The target was a DUF7716 domain-containing protein from an unclassified Pseudomonas.

Target sequence, possibly one domain of the protein: MNTFEVKEPILISTLIETVRLGHEFDDDLCLYSSDAADRIRADLVCYLDDYPDVVNDKDHYSTFVTTNNLHLLYYGEQFKDVMINALTQKPQASIGEIIEALNYYMENDDFLDHKLTPSA

Starting nanobody, numbered sequentially along the chain: QVQLQESGGGLVQPGGSLRLSCAASGDTSGIVLIGWYRQSPGKQRELVATITENDLAMHVYSVKGRFTISRENAKNAWYLQMNSLKPEDTGVYYCHALSIDEPSSWGQGTQVTVSS

Every structure and binding outcome you will meet here came from prediction, not measurement.

We checked P103->S in silico, and it looked like a downgrade. This proline in the binder's CDR3 had no steady contact with the target, yet with serine there the complex could not be modelled with confidence. Proline restricts the backbone, so it may have helped hold the loop in shape. The starting design remained the baseline.

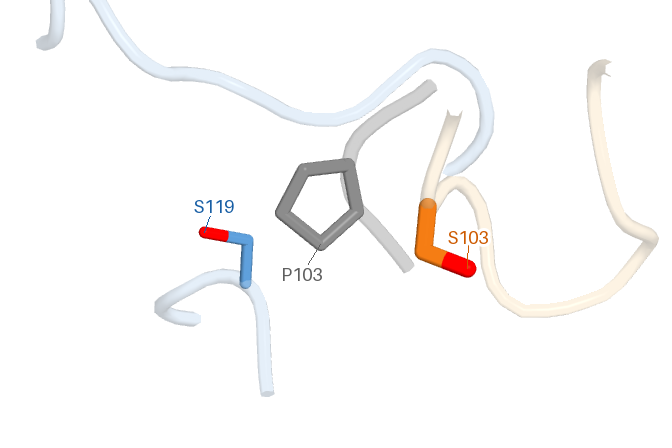
P103->S, laid onto the earlier design's pose near target S119, with the old side chain gray, the new one orange and the target's residues blue. These views use one predicted model apiece and draw its polar contacts as dashes; a bond that most other predictions lack is treated as absent in the text.

It seemed that H96->Y, placed in the baseline, was unfavorable to predicted binding. The CDR3 histidine had rested against target E17 and hydrogen-bonded to it, while the mutant found no reliable pose. Tyrosine can also donate a hydrogen bond, but it is longer and may not have fitted so close to the target's helix.

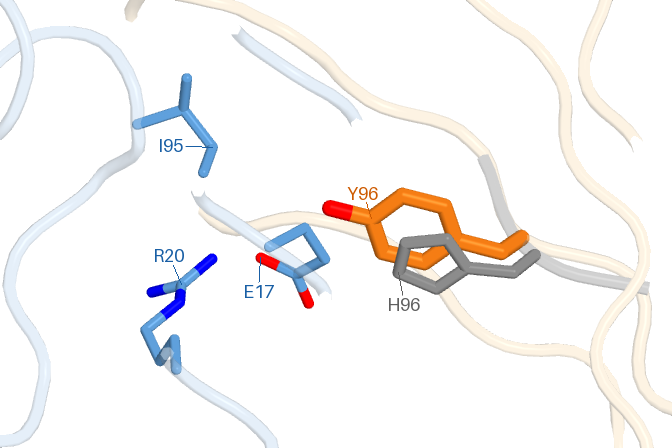
H96->Y with target E17, R20 and I95.

With E102->R + S104->R, predicted affinity worsened. In the binder's CDR3, E102 had no consistent partner, and S104 only grazed target E17 and R20. The mutant's placement was uncertain. An arginine might pair with E17, but it might also be repelled by R20, and we could not tell which substitution was responsible.

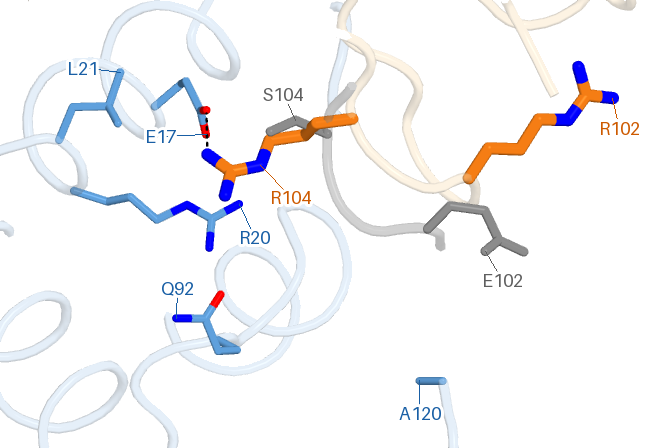
E102->R + S104->R with target E17, R20, L21 and Q92.

Run through the prediction, M58->L looked like an upgrade. The methionine in CDR2 had leaned on target F4, whereas the leucine settled against P9, I10 and L11, a hydrophobic stretch of target loop. A compact, branched side chain plausibly suited that patch better than a long, flexible one. Elsewhere, binder S104 gained a hydrogen bond to target E17. This mutant became the baseline.

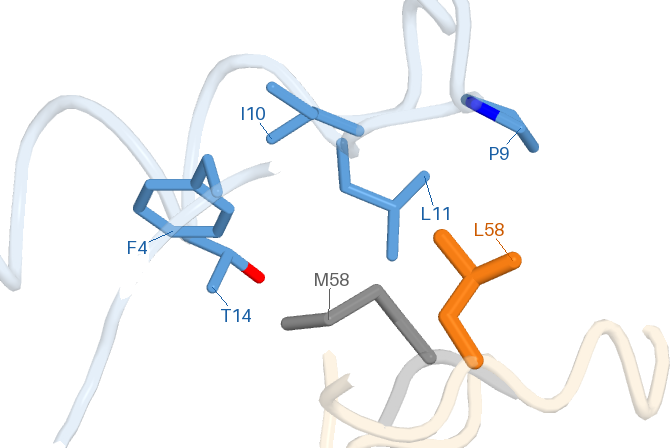
M58->L with target F4, P9, I10 and L11.

L98->N + E102->F + S104->D appeared strongly unfavorable to modelled binding. All were in CDR3, where L98 had lain against target S13, E17 and I95, S104 had hydrogen-bonded to E17, and E102 had no regular contact. No convincing complex emerged. Asparagine would be a poor partner for the hydrocarbon of I95, and aspartate would set a negative charge beside E17. Either could have hurt, as could the phenylalanine.

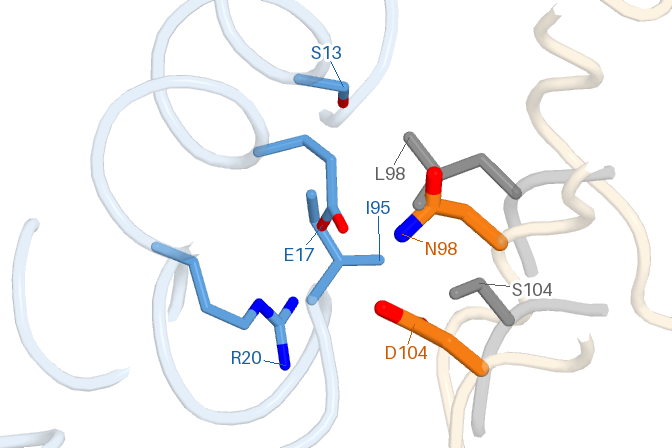
L98->N and S104->D with target S13, E17, R20 and I95.

After T50->L, computed affinity fell sharply. The threonine in the binder's CDR2 had only brushed target L11 and T14, and with leucine the model could no longer place the binder reliably. A light contact can look like room to grow, but the result suggested that there was little space here.

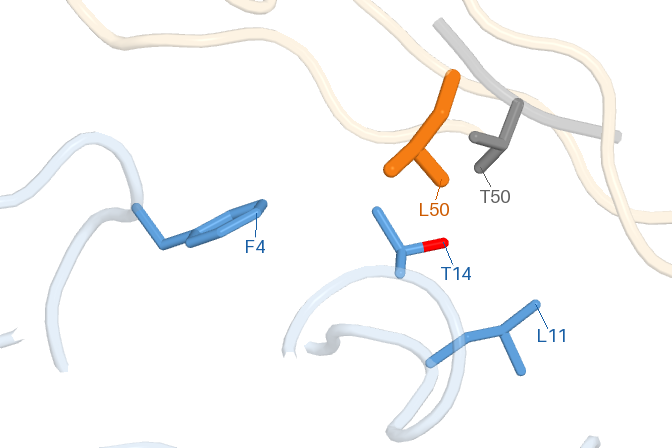
T50->L with target F4, L11 and T14.

We checked T50->P in silico, and it looked like a downgrade. This mutant did keep a pose, with the proline just reaching target T14. Binder L33 gained packing against T14, but L47 lost its contact there, and H96 lost its hydrogen bond to target E17. Proline is small, but it lacks both a hydroxyl and a backbone NH, and it may have distorted the binder locally. The baseline kept its threonine.

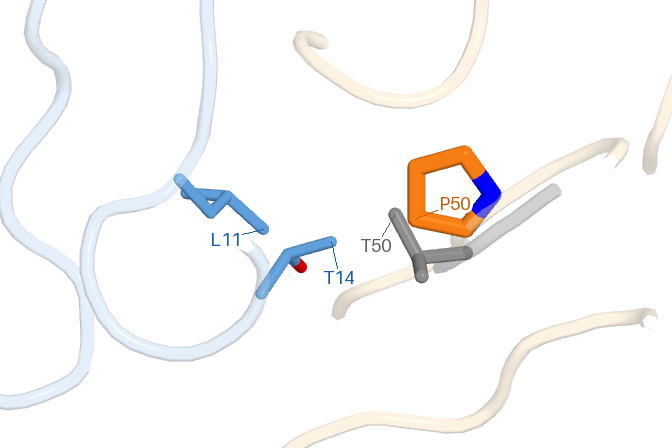
T50->P with target L11 and T14.

It seemed that L33->I was favorable to predicted binding. This CDR1 position sat against target L11 both before and after, so the substitution kept a hydrophobic pairing and changed only where the side chain branched. Farther away, binder framework residue Q44 gained a hydrogen bond to the backbone of target G22. Perhaps the whole binder was seated a little differently, since the local contact did not explain the gain. We carried I33 forward.

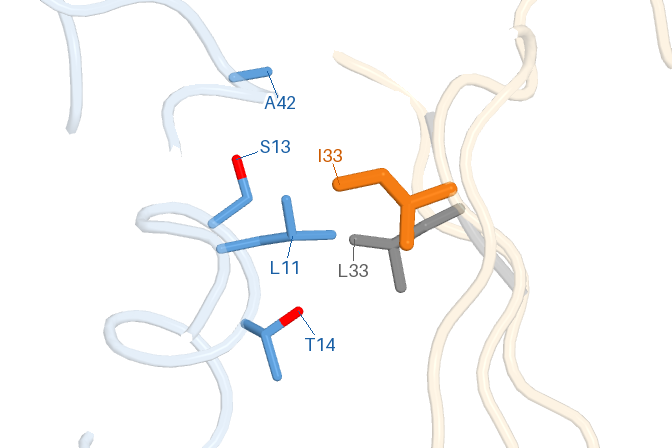
L33->I with target L11, S13, T14 and A42.

With T50->S, predicted affinity was about maintained. In this baseline the binder's threonine packed against target T14, while serine made only glancing contact with L11 and T14. Losing a methyl group while keeping the hydroxyl apparently cost little, which fitted the idea of a site for a small residue. The baseline did not change.

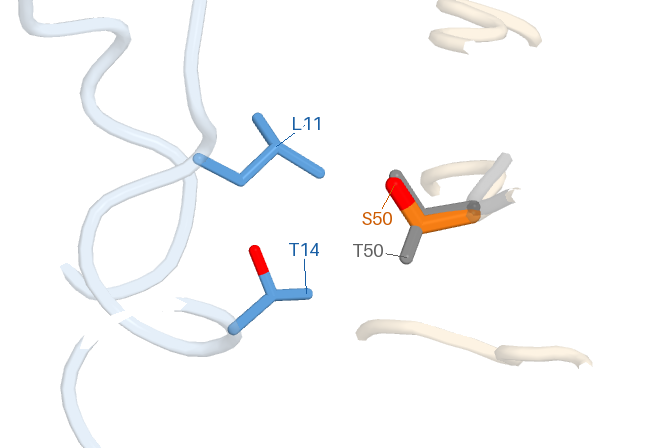
T50->S with target L11 and T14.

In the model, I33->W + L56->E + D101->L looked like a large downgrade. Binder I33 had been seated on target L11, L56 in CDR2 had skimmed L11 and V45, and D101 in CDR3 had skimmed S94. The mutant had no dependable pose. Tryptophan may have been too bulky beside L11, and glutamate brought a charge near hydrophobic residues, but we could not separate these effects from that of the new leucine.

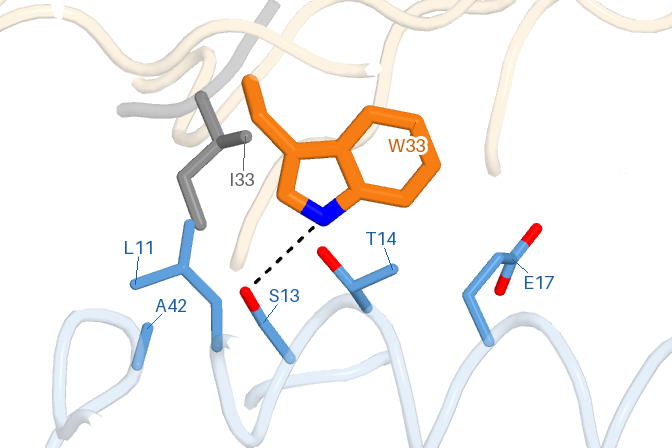
I33->W with target L11, S13, T14 and E17.

L58->E appeared very unfavorable to computed binding. The binder's leucine had covered target P9, I10 and L11, and with glutamate the predicted complex became unreliable. Here we had a single substitution to interpret. A carboxylate is costly to pull out of water, and those nonpolar side chains would offer it little in return.

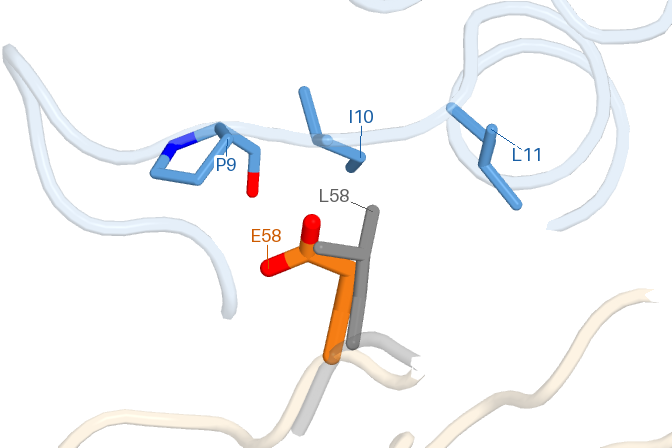
L58->E with target P9, I10 and L11.

For T50->K + S99->V, predicted affinity worsened greatly. Binder T50 had rested on target T14, and S99 in CDR3 had just touched I95. The mutant could not be positioned with confidence. A long, charged lysine would be hard to accommodate where leucine had already fared badly, so it was the likelier cause, although the valine was never tested alone.

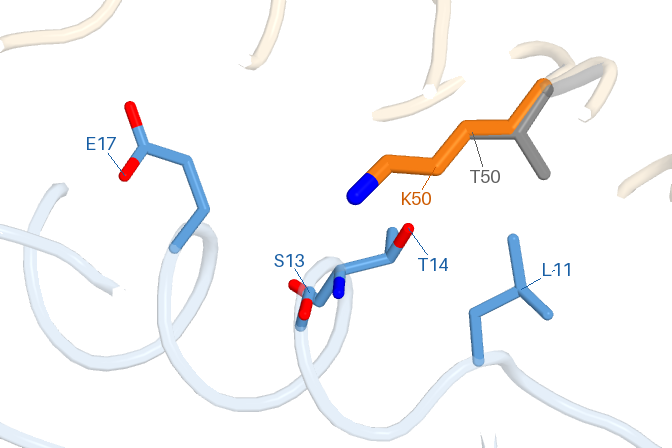
T50->K, laid onto the earlier design's pose, with target L11, S13, T14 and E17.

We checked I33->V + L98->I + S99->T in silico, and the set looked like an upgrade. Binder V33 kept the contact with target L11. I98 kept S13 and I95 and also reached E17, while T99 stayed at the fringe of I95, as serine had. Each substitution preserved the character of its position, and the gain could not be assigned to any one of them. Notice that binder H96 lost its hydrogen bond to target E17, so that bond was apparently dispensable. This mutant became the baseline.

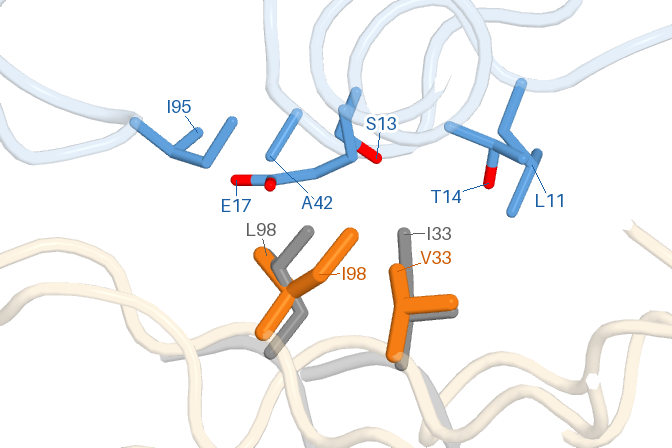
I33->V and L98->I with target L11, S13, E17 and I95.

It seemed that L58->N + E102->R + S104->T was highly unfavorable to predicted binding. In the binder, L58 had packed against target P9, I10 and L11, E102 had grazed S94, and S104 had hydrogen-bonded to E17. No trustworthy pose remained. Asparagine is close to leucine in size but polar, so the result agreed with a need for hydrophobic contact at 58. The CDR3 substitutions could also have contributed.

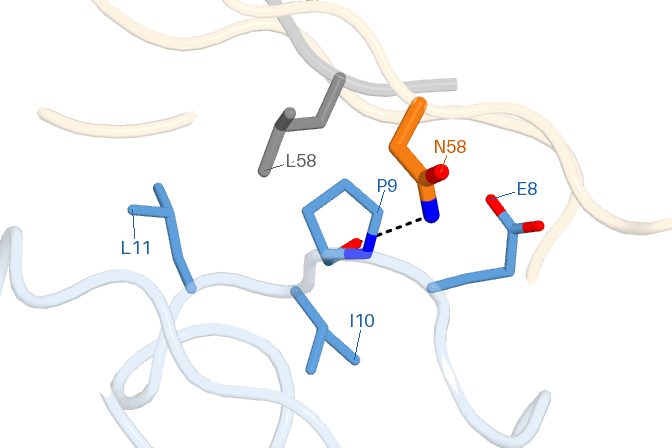
L58->N with target E8, P9, I10 and L11.

With E102->S + P103->H, modelled affinity dropped steeply. These CDR3 residues had made only marginal contact, E102 with target S94 and P103 with Q92, yet the mutant's pose was uncertain. Such faint contacts did not explain so large a loss. As with the earlier serine at 103, removing the proline may have changed the loop's shape, though the loss of the glutamate could have mattered too.

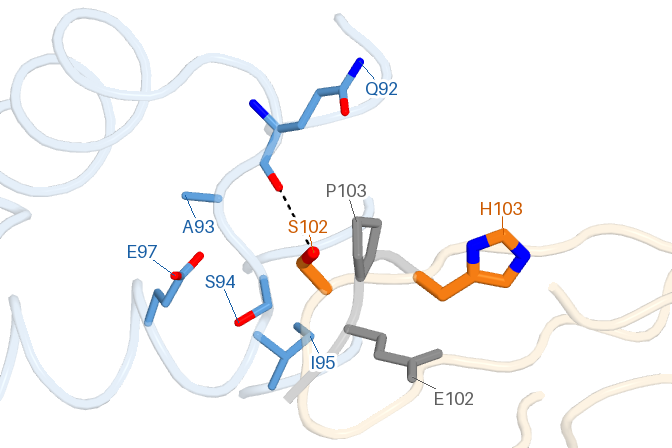
E102->S + P103->H with target Q92, S94 and I95.

Run through the prediction, V33->I looked like a wash. Both side chains lay against target L11, and the extra carbon brought no new partner. This CDR1 position seemed to accept either residue, which also suggested that valine had not driven the earlier gain. The baseline kept V33.

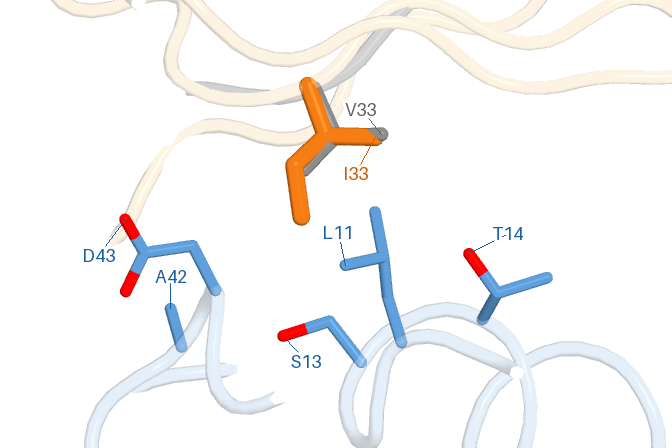
V33->I with target L11, S13, T14 and A42.

V33->I + T50->S appeared favorable to predicted binding. Binder I33 stayed on target L11, while S50 gave up threonine's packing on T14 for a light touch on L11 and T14. Around target E17, binder W106 gained contact, I98 lost it, and S104 lost its hydrogen bond. Each substitution alone had been about neutral, although serine had been tested before the changes at 98 and 99. The smaller residue may have let this version of the binder settle differently, but the contacts offered no clear explanation. We kept both substitutions.

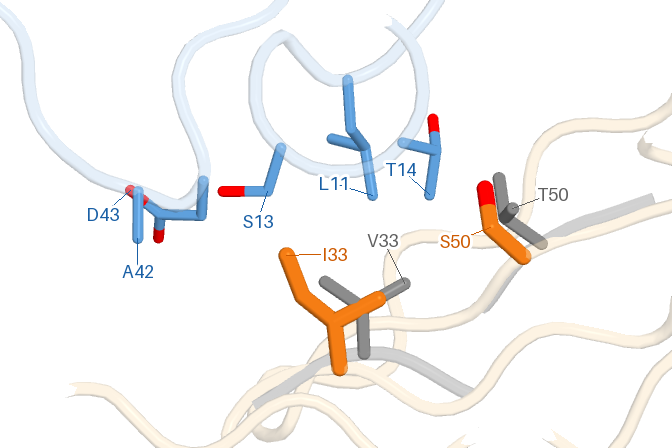
V33->I + T50->S with target L11, S13, T14 and A42.

That mutant was the best design overall. It was predicted to bind far better than the start, with a confidently modelled interface, and its net changes were L33->I + T50->S + M58->L + L98->I + S99->T.

Final sequence: QVQLQESGGGLVQPGGSLRLSCAASGDTSGIVIIGWYRQSPGKQRELVASITENDLALHVYSVKGRFTISRENAKNAWYLQMNSLKPEDTGVYYCHAITIDEPSSWGQGTQVTVSS

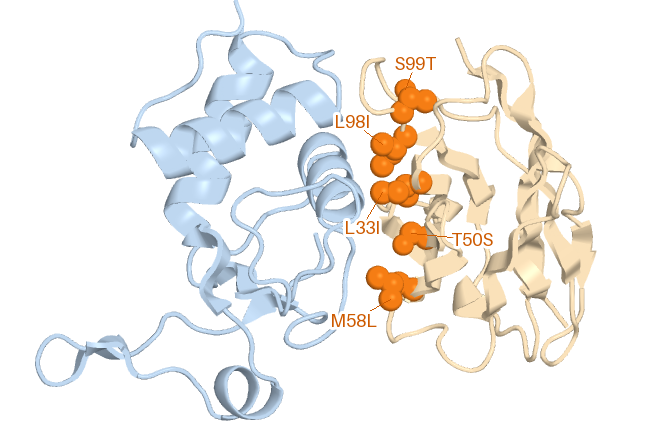
The whole final complex, with the target pale blue, the binder pale orange and the side chains that differ from the start as orange spheres.

So what did this target want from a binder? The predictions favored modest hydrophobic side chains over the target's P9, I10 and L11: leucine at binder position 58 and isoleucine or valine at 33, with T52 alongside. At 50, near target T14, they favored a small residue with a hydroxyl, serine or threonine. In CDR3, they favored histidine over tyrosine at 96 against target E17, and isoleucine or leucine at 98 against S13 and I95.

The rest of the final modelled interface rested on residues that were never varied, so their preferences went untested. Binder I100 made backbone hydrogen bonds with target S94 and G96. In the framework, Y37, R45 and W106 gathered around target L21, and L47 lay against I10 and T14. Binder Q44, R45 and Y61 hydrogen-bonded to target G22, H23 and E5 respectively, and K64 formed a salt bridge with target E8.

The predictions disfavored charge at binder position 58, a larger side chain or proline at 50, and replacement of P103. With less certainty, because the substitutions came in groups, they also disfavored asparagine at 58 or 98, tryptophan at 33, and changes at 102 and 104. Every predicted gain came from conservative substitutions that adjusted a side chain's shape while keeping its chemistry.